Student: Which surface does this nanobody cover on its target, the THIF-type NAD/FAD binding fold domain-containing protein from Alloscardovia omnicolens?

Target: MQKICSSTKVTILGLGTAGSYAIELLSKIGISNFVIIDYGIVEKKNLISQNYVTNDIGQYKVNCLLQKYPSLKITPIIHKVKNYNDLKQILDEHPTNYLLTNADDSSLIIETIGKIFTDFPHIKIIESGYNISEVQADLITKENAHYFKNQFENLKNSSLIMVILKD

Starting nanobody: EVQLVESGGGVVQPGGSLRLSCAASGFTFSTKFMYWYRQAAGIERELIASISSDGRPYYVKSVKGRFTISRDNSENTMYLQMNSLRAEDTGLYYCATIARGASREYMTQHWGQGTLVTVSS

Predicted complex (target, then binder):
Amino acid sequence: MQKICSSTKVTILGLGTAGSYAIELLSKIGISNFVIIDYGIVEKKNLISQNYVTNDIGQYKVNCLLQKYPSLKITPIIHKVKNYNDLKQILDEHPTNYLLTNADDSSLIIETIGKIFTDFPHIKIIESGYNISEVQADLITKENAHYFKNQFENLKNSSLIMVILKD
Amino acid sequence: EVQLVESGGGVVQPGGSLRLSCAASGFTFSTKFMYWYRQAAGIERELIASISSDGRPYYVKSVKGRFTISRDNSENTMYLQMNSLRAEDTGLYYCATIARGASREYMTQHWGQGTLVTVSS
């Protein structure tokens, strides 16, 4: 277990509510090598539910988390990931075992699931979602990708963007 | 191409002072966070201080009150004033920034070559 965790690289796409705490939680189980991706700046509203403090206001989210965890190996990337090609560029340069996605964009998730396993067949995707009363995470792999892609497309078509998925 | 060149390291007695400089080029210095890291023998490189583009500093606990980070945006230079130096401050000091590299559409971390600080009697 500890050898696997210490060799594991986790890429975190989006440093909002789930992503901004993910580093802390994953580090407690032995993961010490991260790539973090966000283009956003900390605003006052983020202090309510995200892992930032008042002194962080006006700074890039990646900079704030890099400062918060100086003992971890963090590769910070400031980039707006608009489509899968943006993400592929980063993953080509920073190969990863796990991709934790917290993006609000259903189109990006659908595109990524449809393409990522051709380029990176062994990657594991942890996709998180939540509403007022529920938080969930799903493991998406090459083997079950078609199931999750269909689920996301059905939710998009119904105009309901709440992802509750089971492995 | 992003270039960061540290200088000002040397040998100093405990309680002494040193001033490090980081000359920067190849990116828009005035808009970027700048960082000081240090690396002691056998230890991973660790953040010790940072400064925002408009001069707001951050320090880790072990150097707060003894070190002062500053920047001069007109000279593209960052500084680290180190006072009350201790043996445990010995190490290689790196400046760093997050900026766009030559072959990338995104910003990532860049490092200088480091300058050696030795605190010994």
């Amino acid at each position: 277990m500890q050898k696997i965790c210490s060799s594991t690289k986790v890429t975190i796409l989006g440093l909002g509510t789930a992503g901004s705490y993910a580093i802390e939680l994953l580090s407690k189980i032995g993961i010490s090598n991260f790539v973090i991706i966000d283009y956003g700046i900390v605003e006052k509203k983020n202090l309510i539910s995200q892992n930032y403090v008042t002194n962080d206001i006006g700074q890039y989210k990646v900079n704030c988390l890099l400062q918060k965890y100086p003992s971890l190996k963090i590769t910070p990337i400031i980039h707006k990931v608009k489509n899968y090609n943006d993400l592929k560029q980063i993953l080509d340069e920073h190969p990863t075992n796990y991709l934790l996605t917290n993006a609000d964009d259903s189109s990006l998730i659908i595109e990524t699931i449809g393409k990522i396993f051709t380029d990176f067949p062994h990657i594991k995707i942890i996709e998180s979602g939540y509403n007022i009363s529920e938080v969930q995470a799903d493991l998406i792999t090459k083997e079950n990708a078609h199931y999750f892609k269909n689920q996301f497309e059905n939710l998009k078509n119904s105009s309901l963007i709440m992802v509750i998925l089971k492995d | 191409e992003v270039q960061l060149v540290e200088s000002g390291g040397g040998v100093v007695q405990p309680g002494g002072s040193l001033r490090l400089s980081c000359a920067a080029s190849g990116f828009t210095f005035s808009t970027k966070f700048m960082y000081w890291y240090r690396q002691a023998a056998g230890i991973e490189r660790e953040l010790i201080a940072s400064i925002s583009s408009d001069g707001r500093p951050y320090y880790v606990k072990s150097v707060k009150g003894r070190f002062t980070i500053s920047r001069d945006n007109s000279e593209n230079t960052m500084y680290l004033q180190m006072n009350s130096l201790r043996a445990e401050d010995t190490g290689l000091y790196y400046c760093a920034t997050i900026a766009r590299g030559a072959s990338r559409e995104y910003m990532t971390q860049h490092w200088g070559q480091g300058t050696l600080v030795t605190v010994s009697s």

Tutor: Numbering each chain sequentially, CDR1, CDR2 and part of the framework sit around the target helix bearing N63 and Q67. CDR3 follows the target strand from P76 to H79 and reaches the helix bearing I90 and E93. All structures and binding effects here are computed; none is measured.

Student: What does T108→I in the binder's CDR3 do?

Tutor: It is predicted to impair binding severely. Threonine lightly brushes target T75, P76 and I77, whereas the isoleucine design has no reliable pose. Even a light contact may be selective.

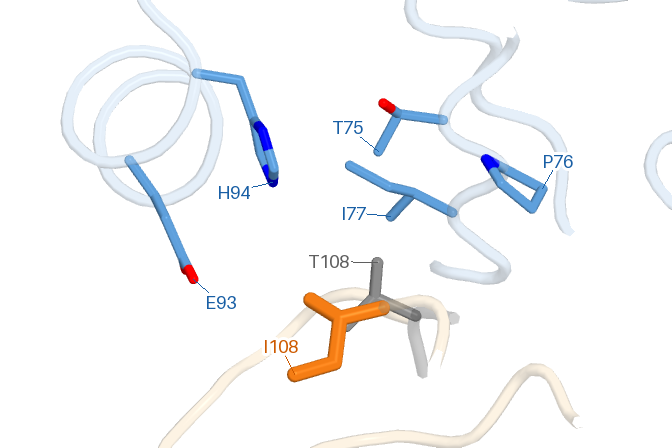
T108→I beside target T75, P76 and I77, with the old side chain gray, the new one orange and target residues blue. Throughout, dashed lines are the polar contacts of just the one model drawn; some don't hold up in repeat predictions, and the text doesn't count them.

Student: And Q109→H, next door?

Tutor: That scores far below the parent sequence, still the starting nanobody. Glutamine rests against target P76. With histidine the binder cannot be placed confidently, so a rigid ring may fit worse than a flexible chain.

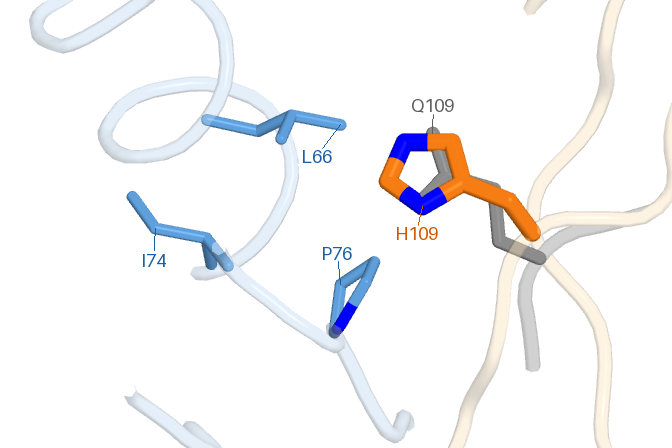
Q109→H with target L66, I74 and P76.

Student: How about E105→L with M107→F, both in CDR3?

Tutor: Predicted binding is weaker. In the parent sequence, the E105 backbone hydrogen-bonds to target H79, while M107 lies against target I78 and pairs with its backbone. The new pose is uncertain, and neither mutation can be blamed alone.

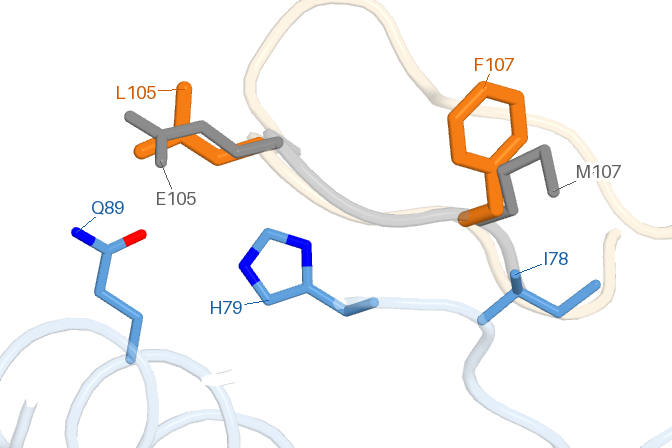
E105→L and M107→F with target I78, H79 and Q89.

Student: What happens with T108→V?

Tutor: It is expected to hurt, and no dependable pose emerges. Valine has nearly threonine's shape, with a methyl replacing the hydroxyl, which suggests that the hydroxyl matters beside the target strand.

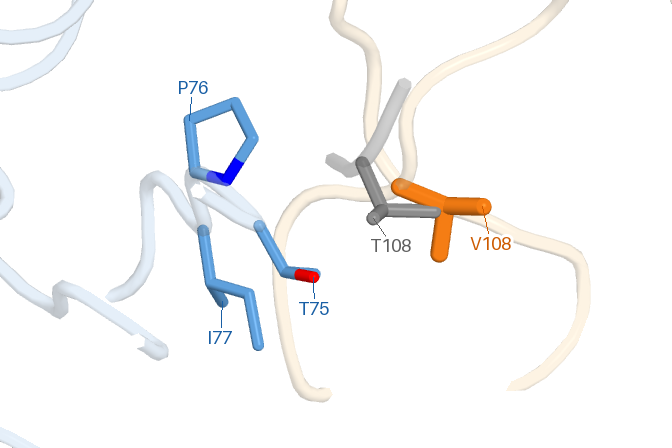
T108→V with target T75, P76 and I77.

Student: And K32→Y in CDR1, together with M107→L?

Tutor: The pair is expected to reduce affinity sharply. Binder K32 has no consistent target partner, while M107 lies on target I78. That makes the methionine the likelier loss, but without a trustworthy pose or separate mutations, this is conjecture.

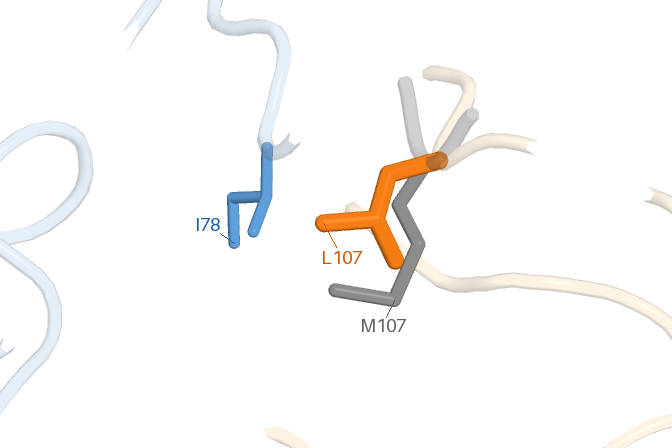
M107→L with target I78.

Student: What about Y106→F in CDR3?

Tutor: It scores below the parent sequence. Tyrosine nestles against target I77, H79 and I90 and hydrogen-bonds to target E93. Phenylalanine lacks the hydroxyl for that bond, a plausible cost, although its own placement is unresolved.

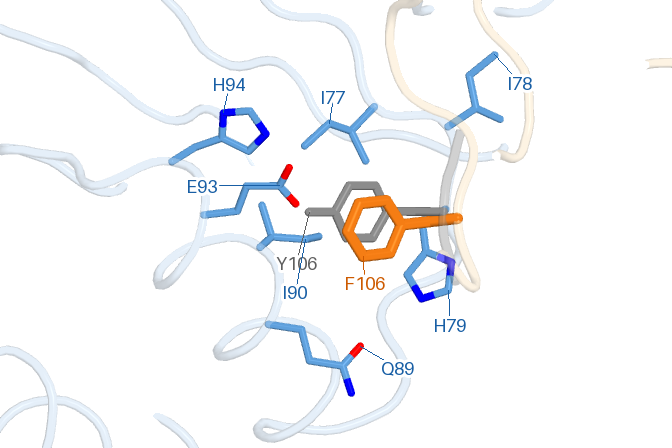
Y106→F with target residues including I77, H79, I90 and E93.

Student: How does T108→W fare?

Tutor: It is predicted to impair binding. Threonine's light contact with the target strand gives way to an uncertain pose. Tryptophan, valine and isoleucine differ widely in size, so their shared lack of a hydroxyl seems the simplest explanation.

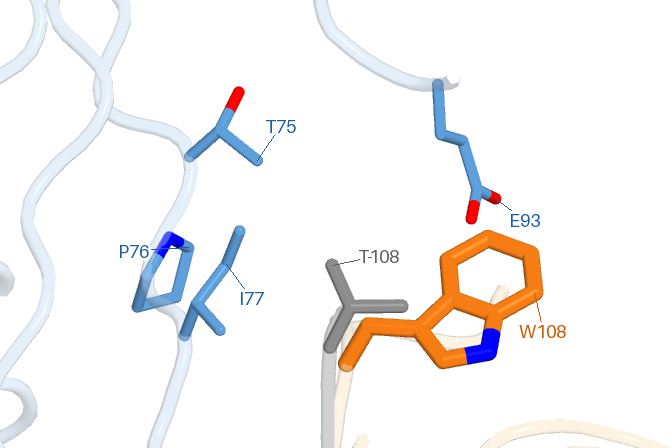
T108→W with target T75, P76, I77 and E93.

Student: What does F33→L do in CDR1?

Tutor: Predicted binding is stronger, and this design becomes the parent sequence. Phenylalanine touches target Q59 and N63; leucine keeps only N63. A smaller hydrophobic side chain may sit more comfortably against this polar patch.

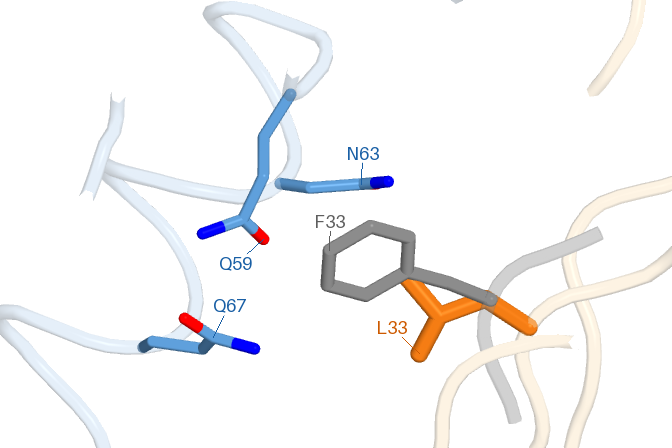
F33→L with target Q59, N63 and Q67.

Student: And R104→Y in CDR3?

Tutor: It scores about level with the parent sequence, so arginine stays. The salt bridge to target E93 disappears, and tyrosine only grazes target Q89. Binder Y106 switches its hydrogen bond from target E93 to H94, and the binder's E105 backbone gains one to target Q89, perhaps offsetting the loss.

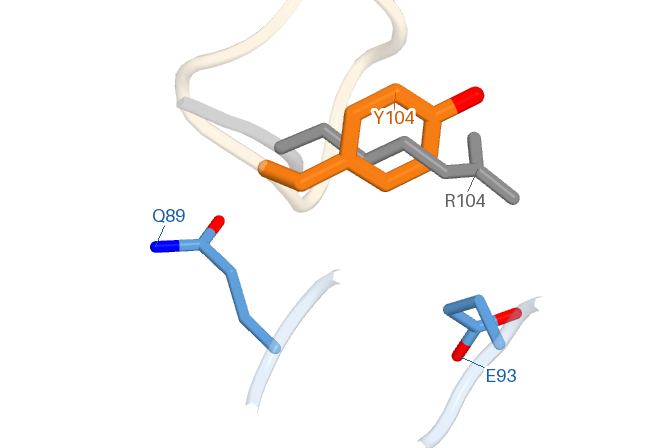
R104→Y with target Q89 and E93.

Student: What about Q109→M?

Tutor: It is expected to enhance affinity and joins L33 in the parent sequence. Both side chains lie against target P76. Methionine is flexible like glutamine but nonpolar, which probably suits the proline ring better.

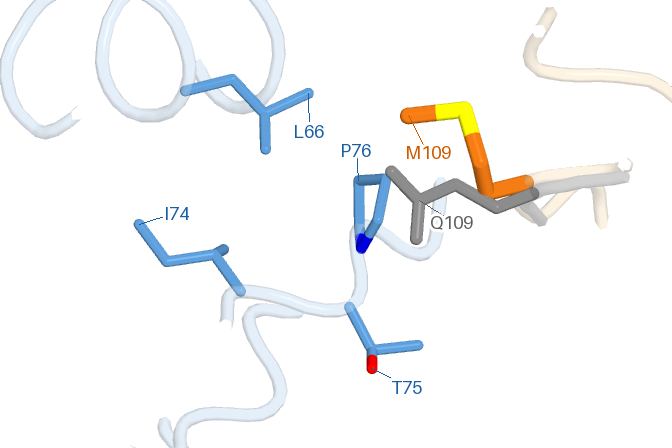
Q109→M with target L66, I74, T75 and P76.

Student: How does Y58→N in CDR2 do alongside M109→L?

Tutor: Together they are expected to hurt. Tyrosine leans on target Q67 and hydrogen-bonds to its backbone; asparagine hardly reaches it. Leucine still meets target P76. In the binder's framework, E44 gains contact with target K73, but L47 loses its packing against target Q67 and its backbone bond to target P70. Either mutation could be responsible.

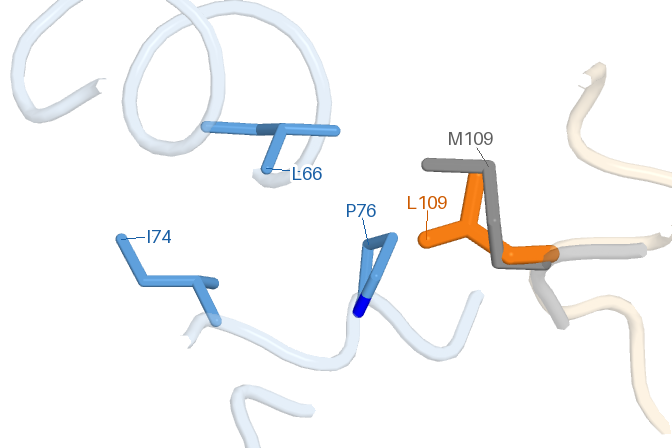
M109→L with target L66, I74 and P76.

Student: And Y58→K with E105→S?

Tutor: This design is predicted to improve binding, and both mutations enter the parent sequence. Lysine gives up tyrosine's hydrogen bond and only skims target D56 and Q67. Serine hydrogen-bonds to target Q89, replacing glutamate's packing there and its backbone bond to target H79. Removing a negative charge near target D86 might help, but the two contributions cannot be separated.

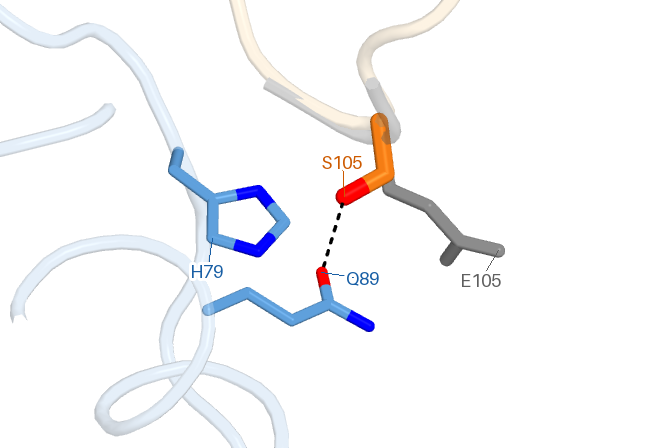
E105→S with target H79 and Q89.

Student: What does Y106→M do?

Tutor: Predicted binding is much weaker, with no convincing pose. Methionine offers neither the flat ring that meets target I77, H79 and I90 nor the hydroxyl for target E93. Taken with the phenylalanine design, this suggests that both features matter.

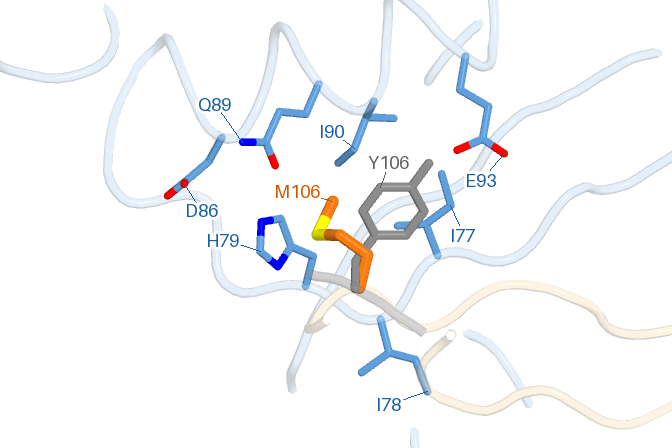
Y106→M with target residues including I77, H79, I90 and E93.

Student: What about M107→L by itself?

Tutor: It scores far below the parent sequence. Leucine keeps both the packing and the backbone bond with target I78, so those contacts don't explain the drop. The binder does shift, perhaps to accommodate the branched side chain.

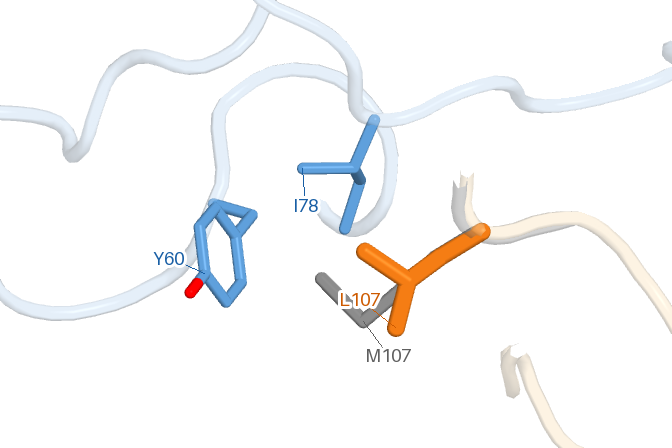
M107→L with target Y60 and I78.

Student: And L33→Q?

Tutor: It is expected to reduce affinity, so leucine stays. Glutamine trades packing against target N63 for a hydrogen bond to target Q67. Binder R56 also gains a bond to the backbone of target N55, and binder K58 settles against Q67. These additions may not repay the lost nonpolar contact, since polar groups must shed water to pair up.

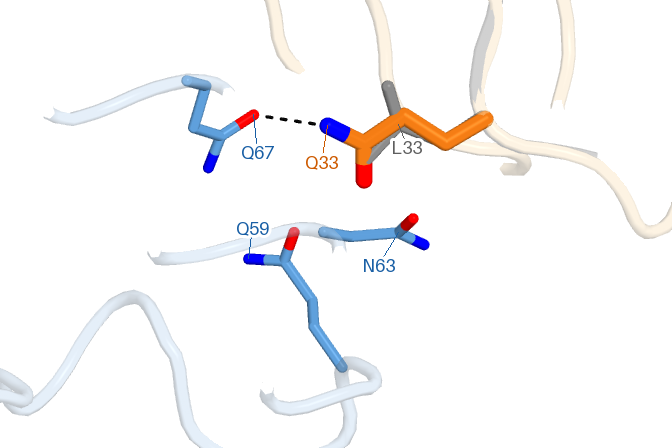
L33→Q with target Q59, N63 and Q67.

Student: Which design comes out best overall?

Tutor: The one carrying F33→L, Y58→K, E105→S and Q109→M. Its predicted binding is far stronger than the starting nanobody's, and its interface is modelled with confidence.

Its sequence is: EVQLVESGGGVVQPGGSLRLSCAASGFTFSTKLMYWYRQAAGIERELIASISSDGRPKYVKSVKGRFTISRDNSENTMYLQMNSLRAEDTGLYYCATIARGASRSYMTMHWGQGTLVTVSS

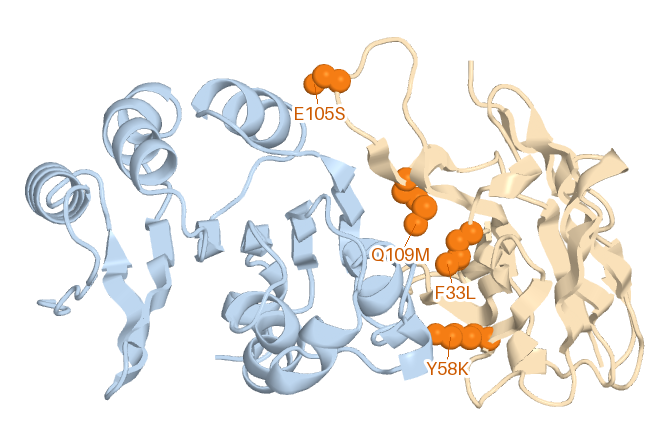
The final complex, with the target pale blue, the binder pale orange and side chains that differ from the start as orange spheres.

Student: So what does this target want from a binder?

Tutor: The predictions favor a CDR3 fitted closely to the target strand: tyrosine at 106 for target I77, H79, I90 and E93, methionine at 107 for target I78, and methionine at 109 for target P76. They also favor threonine at 108, which hydrogen-bonds to the target's P76 backbone in the final model.

Against the helix, they prefer leucine at binder position 33 to phenylalanine or glutamine. Binder K58 and S105 are supported only as a pair, while position 104 accepts arginine or tyrosine. Binder Y35 and S50 add hydrogen bonds, and L47 and I98 add packing, though no design varies them.

The predictions argue against phenylalanine or methionine at binder position 106, leucine at 107, hydrophobic replacements at 108 and histidine at 109.